# Side-chain swaps in a minibinder for an SH3b domain-containing protein

The target is an SH3b domain-containing protein from a Rickettsiales bacterium.

Target sequence: MHFFYKFIIFIYIIHPQISFTKPEKIKKFYSTKYNEVNLRNGPGVNYFIVGKFLKKGIPVLVIDEFQGWKRIINFLGKEGWISDSQLSKKKYGITTKSNVAMKSFPKKNSKTKLILGNNLNFKIKKCINNWCKISVKNKIGWVSKSDFWGVF

Starting binder sequence: MKVKIFDIDIEQIGEKPNGWGVIATVIFSSGKKELYREIRIKKGLTKKQAKKLLKKLEKELKQ

Co-folded model of the target and the binder:
């Protein structure tokens, strides 16, 4: 009795810490494909809906997959499962601070074209070093990777 | 003086439906000095017309 209990506790203490070191195994950014995307607590339609994305083009980080479902983390650290059919490989970002400058060139001292608010999502066209070319309100500009979430 | 087209794309710079233009970001350099400018190559286009012109110009710039 005490032997099995102590053995189980010992294995649990060792193995849970190993599990926390594997979140980087599958790391790809996807985005929400529709203006309504269900977040579930498991990989299937029989699992409870625990959240809902209400906007197309919200970036998510895929950290696991199972039989047509992807486990994701969003920019707020919320986890859950989304069906493959509700995700897109299109690249999007979302601002993580207020007063984000969208620049005319990928340079800190270039002209500011727009000031972006917090939690604003945008399509990413390409990235060069620490800058990404984005589209907002049908205008084109560059934002620093330090000001948004959605790319490595 | 040297001229480099850094990037080219379309933007909405006016009202629908003909508010689209093709915008180039250009670097003019002479010696140690560089000048960075956005230049409107064309305006007064629909989005479809702007995309078509952009593709044509991108193809020509790769030559």
């Amino acid at each position: 009795m005490h032997f099995f209990y102590k053995f189980i506790i010992f294995i649990y203490i060792i193995h849970p810490q190993i599990s926390f070191t594997k979140p980087e195994k599958i790391k790809k950014f996807y985005s929400t494909k529709y203006n309504e995307v269900n977040l579930r607590n498991g990989p299937g339609v029989n699992y409870f809906i625990v959240g809902k994305f209400l906007k197309k083009g919200i970036p998510v980080l895929v950290i696991d997959e199972f039989q047509g479902w992807k486990r994701i983390i969003n920019f707020l650290g919320k986890e859950g499962w989304i069906s493959d059919s509700q995700l897109s490989k299109k690249k999007y970002g979302i601002t993580t601070k207020s007063n984000v400058a969208m620049k005319s060139f990928p340079k800190k001292n270039s002209k500011t074209k727009l000031i972006l608010g917090n939690n604003l999502n945008f399509k990413i066209k390409k990235c060069i070093n620490n800058w990404c070319k984005i589209s907002v309100k049908n205008k084109i500009g560059w934002v620093s990777k330090s000001d948004f979430w959605g790319v490595f | 003086m040297k001229v480099k087209i850094f990037d080219i794309d379309i933007e909405q710079i006016g009202e629908k439906p003909n508010g689209w233009g093709v915008i180039a970001t250009v670097i003019f350099s002479s010696g140690k000095k560089e000048l960075y400018r956005e230049i409107r190559i064309k305006k007064g286009l629909t989005k479809k017309q702007a995309k078509k012109l952009l593709k044509k110009l991108e193809k020509e710039l790769k030559q």

All structures and rankings here come from computed predictions of the interface, not from binding measurements.

## Phe6Tyr, Ile8Leu, Ile10Thr

The first mutant has tyrosine in place of Phe6, leucine in place of Ile8 and threonine in place of Ile10, all on the binder's first strand. It ranks lower than the parent sequence. Phe6 originally rests against target Phe105, Pro106 and Trp142, while the isoleucines only graze the target. The mutant has no reliable placement, and the swaps' effects cannot be separated here.

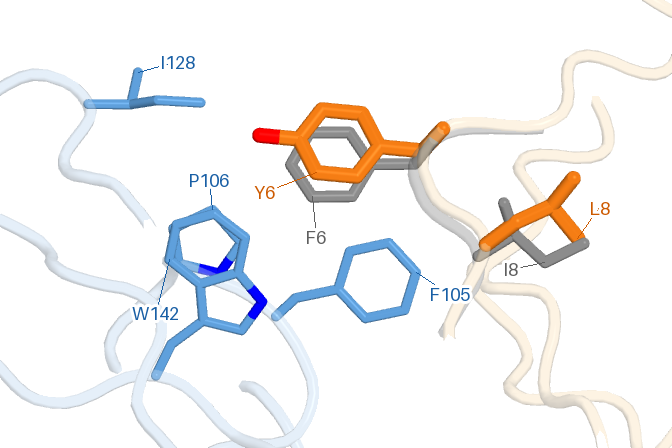
Phe6Tyr and Ile8Leu near target Phe105, Pro106, Ile128 and Trp142, with old side chains gray, new ones orange and target residues blue. Dashes in these pictures mark polar contacts in a single prediction; a bond that most other predictions lack is treated as absent in the text.

## Phe6Tyr

With tyrosine in place of Phe6 alone, the modelled interaction gets weaker. The binder's position is again uncertain. Tyrosine adds only a hydroxyl, which may be poorly accommodated in this nonpolar patch.

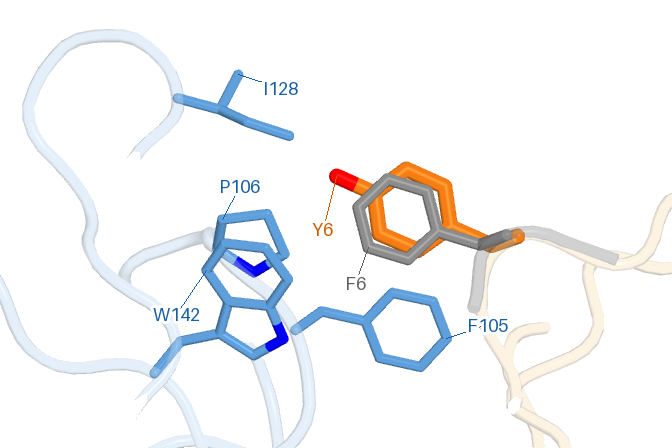
Phe6Tyr with target Phe105, Pro106, Ile128 and Trp142.

## Phe6Leu

Leucine in place of Phe6 ranks lower. It keeps target Pro106 and reaches Ile128, but leaves Phe105 and Trp142. The binder shifts, gaining some packing through its third strand while its Asp9 and Glu11 lose their hold on target Ile140. An aromatic ring probably seats the first strand better.

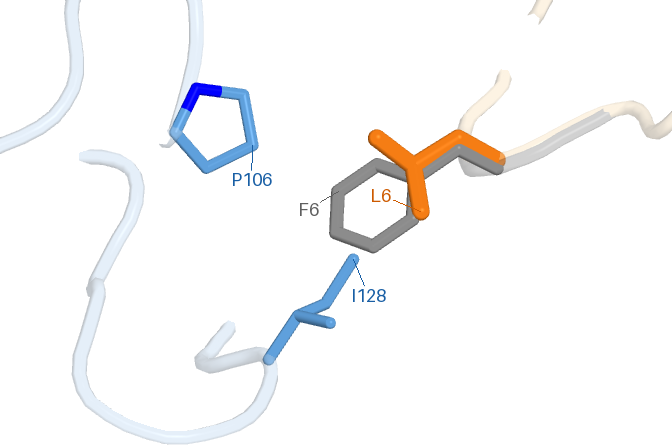
Phe6Leu with target Pro106 and Ile128, the old binder overlaid on the new arrangement.

## Phe6Leu, Trp20Asn, Arg37Trp

Combining leucine in place of Phe6, asparagine in place of Trp20 and tryptophan in place of Arg37 makes the modelled interaction much weaker. No dependable complex emerges. Losing Trp20's packing against target Asn138 may compound the leucine's cost, although the swap at the peripheral Arg37 could also contribute.

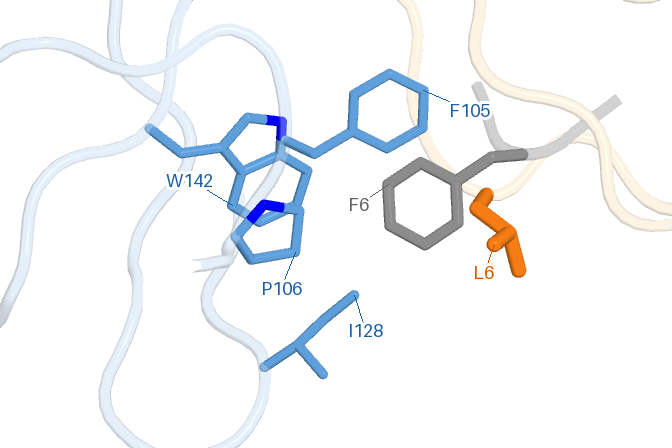
Phe6Leu overlaid on the earlier complex, with target Phe105, Pro106, Ile128 and Trp142.

## Glu11Met

A mutant with methionine in place of Glu11 ranks far lower. This first-strand glutamate forms a salt bridge with target Lys113, lies against Lys139 and Ile140, and hydrogen-bonds to the Ile140 backbone. Methionine has the length but not the carboxylate, which likely explains why the binder finds no clear position.

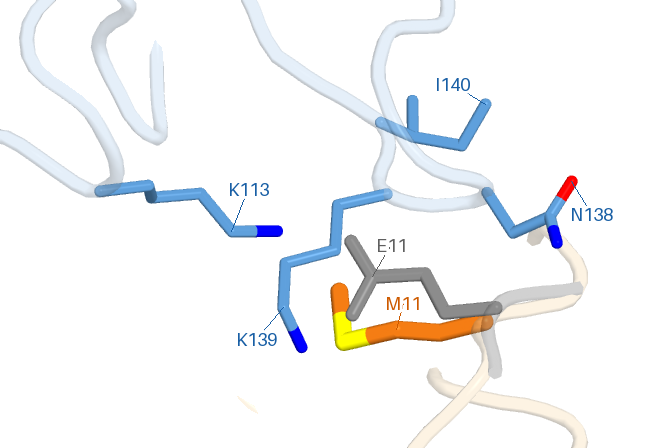
Glu11Met overlaid on the earlier complex, with target Lys113, Asn138, Lys139 and Ile140.

## Asp7Glu

Glutamate in place of Asp7 weakens the modelled interaction. The aspartate bridges target Lys126 and Lys133, whereas the mutant's placement is unresolved. Since the charge is unchanged, the extra methylene may put the carboxylate out of register with these lysines.

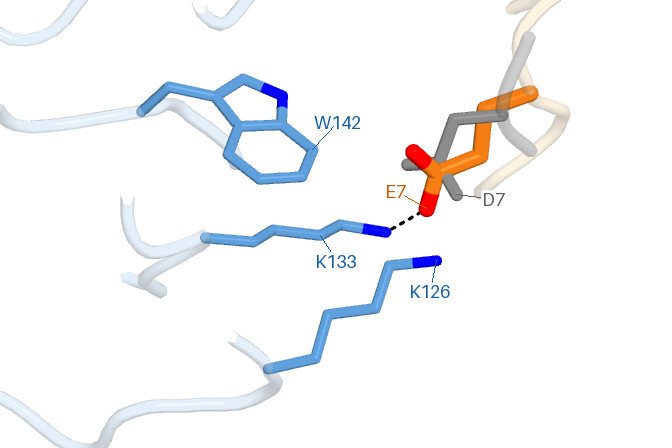
Asp7Glu with target Lys126, Lys133 and Trp142.

## Gly14Asp, Ser29Lys, Tyr36Arg

With aspartate in place of Gly14, lysine in place of Ser29 and arginine in place of Tyr36, the binder ranks higher and becomes the parent sequence. Only position 36, on the third strand, steadily touches the target. Arginine preserves tyrosine's packing against target Phe105 and Lys107, and hydrogen-bonds to Asn109 instead of Lys107. That bond may offset the like charge near Lys107, but no swap is isolated.

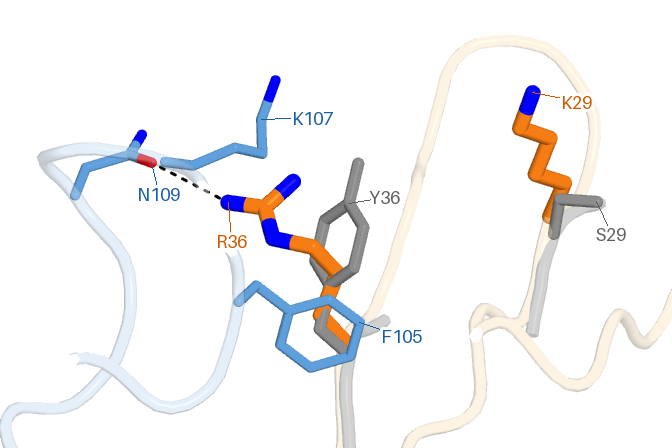
Tyr36Arg and Ser29Lys, with target Phe105, Lys107 and Asn109.

## Glu11Lys, Val26Lys, Lys62Arg

Lysine in place of Glu11, lysine in place of Val26 and arginine in place of Lys62 give a far lower rank. The complex is poorly defined. Val26 and Lys62 have little or no target contact, so charge reversal beside target Lys113 is the likeliest cause.

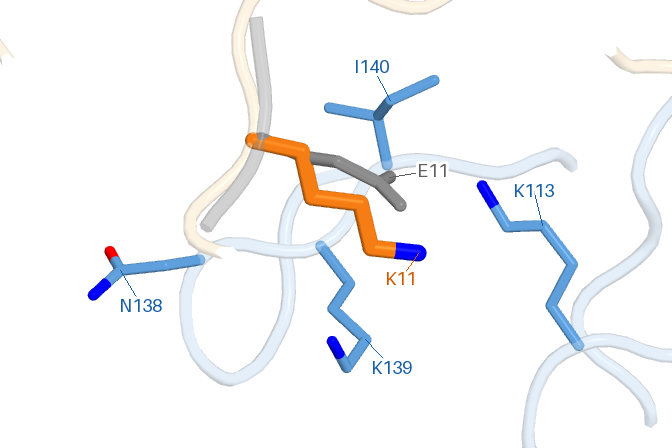
Glu11Lys overlaid on the earlier complex, with target Lys113, Asn138, Lys139 and Ile140.

## Phe6Trp, Glu11Pro, Ile27Met

This mutant carries tryptophan in place of Phe6, proline in place of Glu11 and methionine in place of Ile27. Its modelled interaction is much weaker, with no settled binding mode. Proline removes the carboxylate and may distort the strand, while the other swaps alter packing against target Phe105. Their shares are unknown.

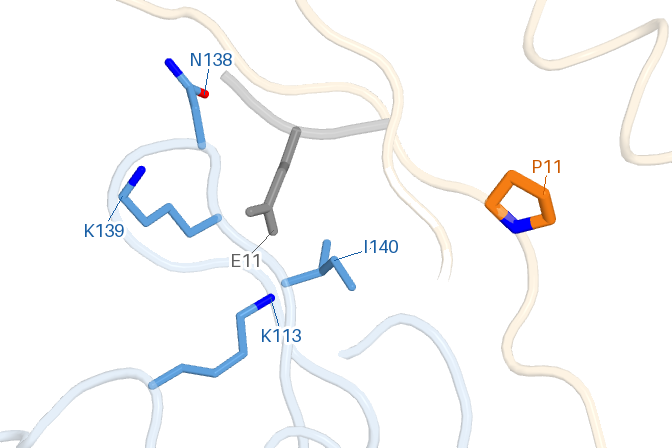
Glu11Pro overlaid on the earlier complex, with target Lys113, Asn138, Lys139 and Ile140.

## Thr25Ser

Serine in place of Thr25 strengthens the modelled interaction and is carried forward. Both residues touch target Phe105 from the second strand. Binder Ile27 loses that contact, but Phe6 gains target Ile128 and Glu38 gains target Ser104. Removing a methyl group may let the surfaces settle together more closely.

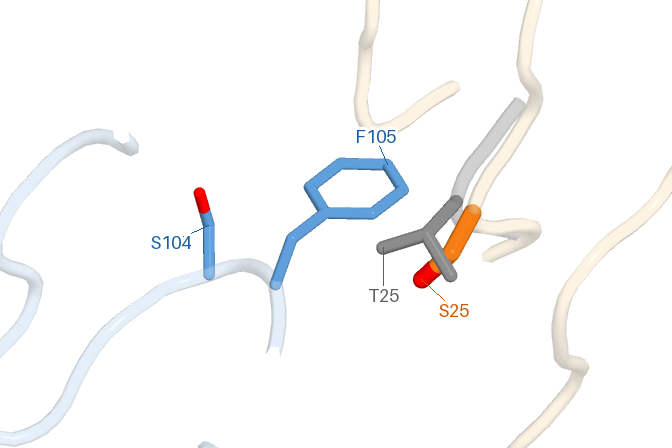
Thr25Ser with target Ser104 and Phe105.

## Leu35Ile

Isoleucine in place of Leu35 leaves the rank essentially unchanged, and the parent sequence stays. Neither third-strand side chain makes a lasting target contact, consistent with a neutral swap.

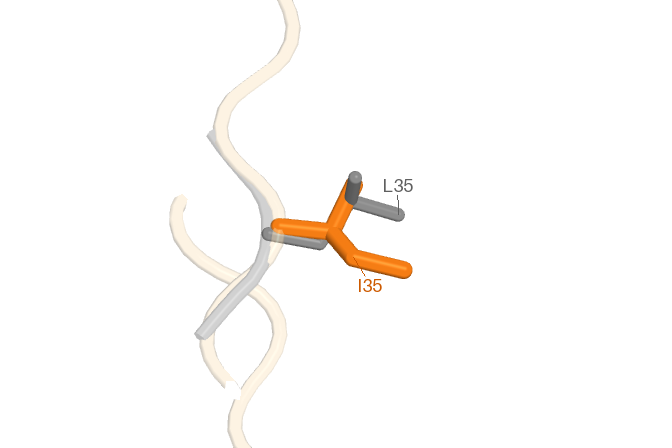
Leu35Ile, with no target residue close enough to draw.

## Ile13Lys, Arg40Tyr, Gly44Asn

Lysine in place of Ile13, tyrosine in place of Arg40 and asparagine in place of Gly44 rank higher together, giving a new parent sequence. Loop position 13 only brushes target Lys139 before and after, and the others lack stable target contacts. The contacts do not explain the gain.

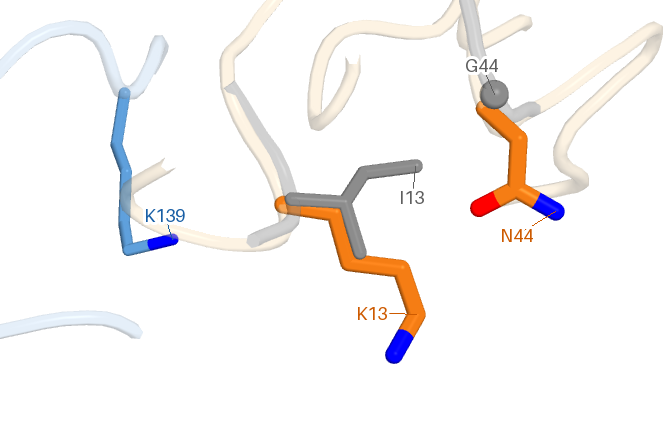
Ile13Lys and Gly44Asn, with target Lys139.

## Asp7Lys, Arg36Tyr, Glu38His

The modelled interaction gets much weaker with lysine in place of Asp7, tyrosine in place of Arg36 and histidine in place of Glu38. The binder cannot be placed reliably. Tyrosine was tolerated in the starting design, so suspicion falls on the lost acids: Asp7 pairs with target Lys126 and Lys133, and Glu38 with Lys113.

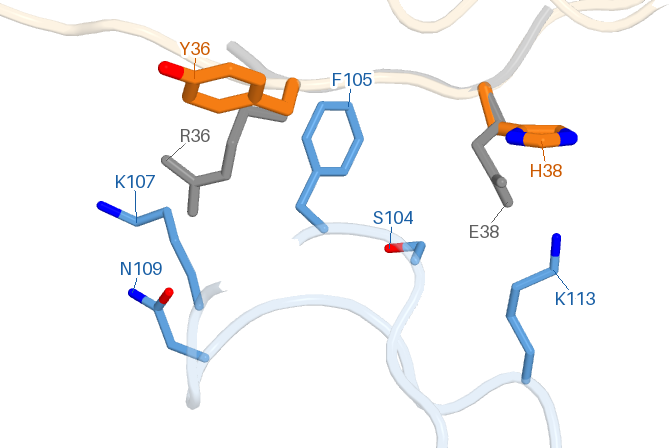
Arg36Tyr and Glu38His overlaid on the earlier complex, with target Ser104, Phe105, Lys107, Asn109 and Lys113.

## Ile23Arg, Arg37Asn, Glu38Asp

A mutant with arginine in place of Ile23, asparagine in place of Arg37 and aspartate in place of Glu38 ranks far lower. The shorter acid loses the salt bridge to target Lys113, and Arg23 brings positive charge near that same lysine. Both plausibly hurt, while position 37 remains marginal.

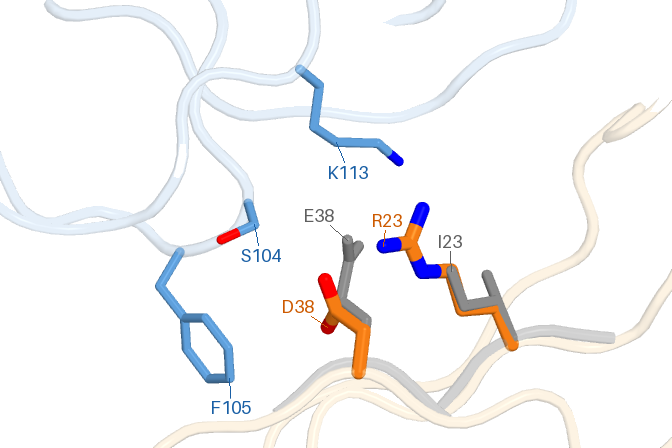
Glu38Asp and Ile23Arg, with target Ser104, Phe105 and Lys113.

## Glu11Ala, Glu34Asp, Glu38Leu

Alanine in place of Glu11, aspartate in place of Glu34 and leucine in place of Glu38 lower the rank sharply. No trustworthy arrangement is found. Glu34 is peripheral, but the other swaps strip target Lys113 of its acidic partners, the probable cause.

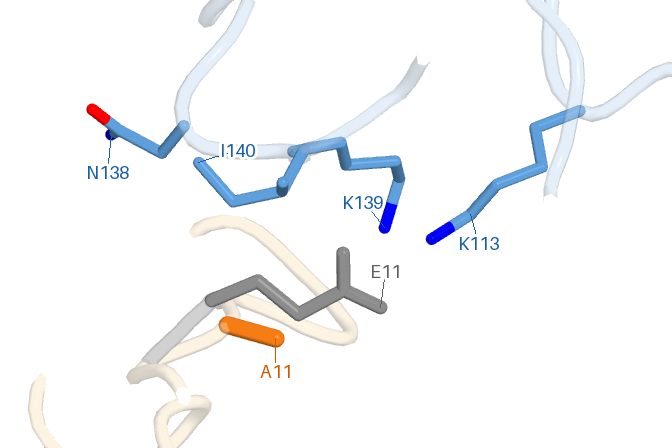
Glu11Ala overlaid on the earlier complex, with target Lys113, Asn138, Lys139 and Ile140.

## Ile23Leu, Arg36Asp, Glu58Ile

With leucine in place of Ile23, aspartate in place of Arg36 and isoleucine in place of Glu58, the rank holds about level, and the parent sequence is retained. Asp36 keeps target Phe105 and forms a salt bridge with Lys107, but gives up the Asn109 hydrogen bond. Leu23 meets target Ile140, while helix position 58 stays clear of the interface. Gains and losses may cancel.

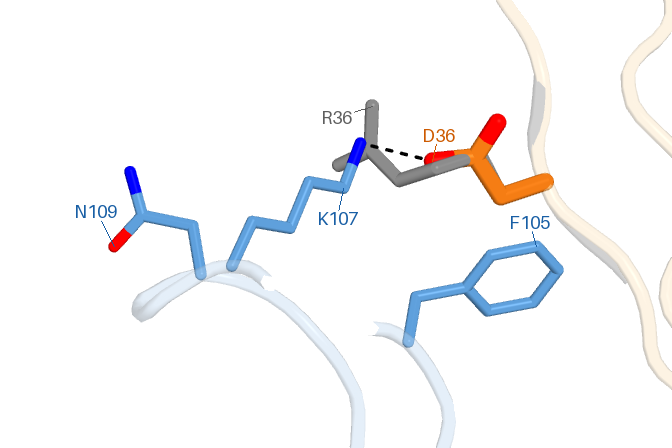
Arg36Asp with target Phe105, Lys107 and Asn109.

## Glu15Pro, Ser25Val, Arg36Met

Proline in place of Glu15, valine in place of Ser25 and methionine in place of Arg36 greatly weaken the modelled interaction. The binder docks differently: Val25 meets target Lys137, while Met36 lies among target Leu114, Leu116, Leu120, Val136 and Lys139 and makes backbone hydrogen bonds with Ile115 and Gly117. Both leave target Phe105, and the new contacts apparently do not compensate.

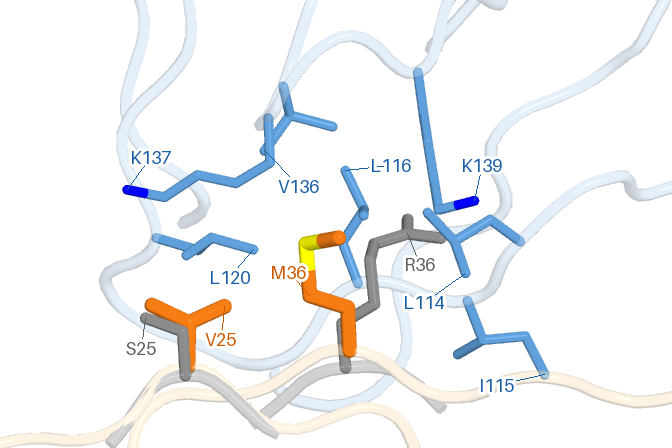
Arg36Met and Ser25Val near target Leu114, Leu116, Val136 and Lys137, the old binder overlaid on the new arrangement.

## Glu11Met, Lys13Trp, Ser25Lys

Given methionine in place of Glu11, tryptophan in place of Lys13 and lysine in place of Ser25, the mutant ranks far lower. Its position on the target is uncertain. The methionine was already very costly alone, so the other swaps cannot be judged, though lysine might crowd target Phe105.

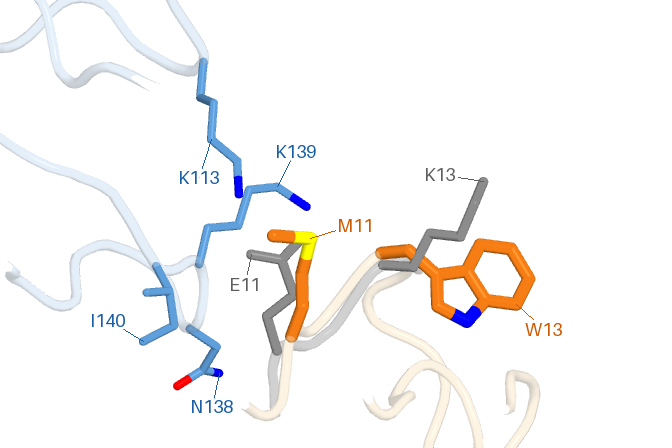
Glu11Met and Lys13Trp overlaid on the earlier complex, with target Lys113, Asn138, Lys139 and Ile140.

## Final design and target preferences

The best design carries Lys13, Asp14, Ser25, Lys29, Arg36, Tyr40 and Asn44. It ranks far higher than the start, with a confidently predicted interface.

Final binder sequence: MKVKIFDIDIEQKDEKPNGWGVIASVIFKSGKKELRREIYIKKNLTKKQAKKLLKKLEKELKQ

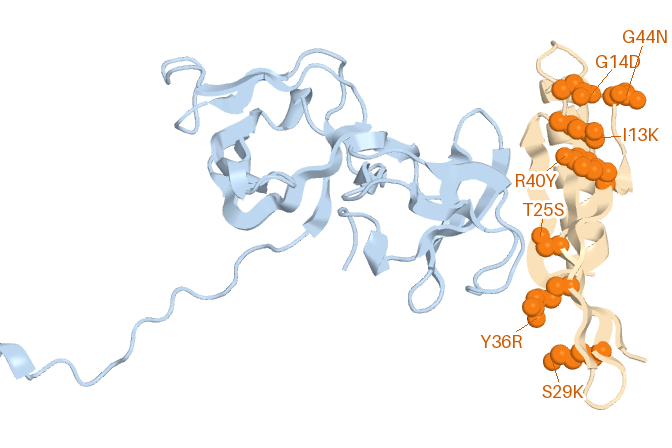
The final complex, with the target pale blue, the binder pale orange and side chains that differ from the start as orange spheres.

The predictions favor acidic binder residues facing the target's lysines: Asp7 for Lys126 and Lys133, Asp9 (never swapped) for Lys125 and Lys133, and Glu11 and Glu38 for Lys113. Length appears to matter as well as charge. Binder Gln12, also unswapped, hydrogen-bonds with target Asn138 and Lys139, and binder Trp20 rests against Asn138.

Around target Phe105, the predictions favor phenylalanine at binder position 6 and a small serine at 25. Position 36 is more permissive, with tyrosine, arginine and aspartate all preserving that contact. The changes to avoid are removing or reversing the interface acids, lengthening Asp7, replacing Phe6 with tyrosine or leucine, and probably shortening Glu38 or adding positive charge near target Lys113.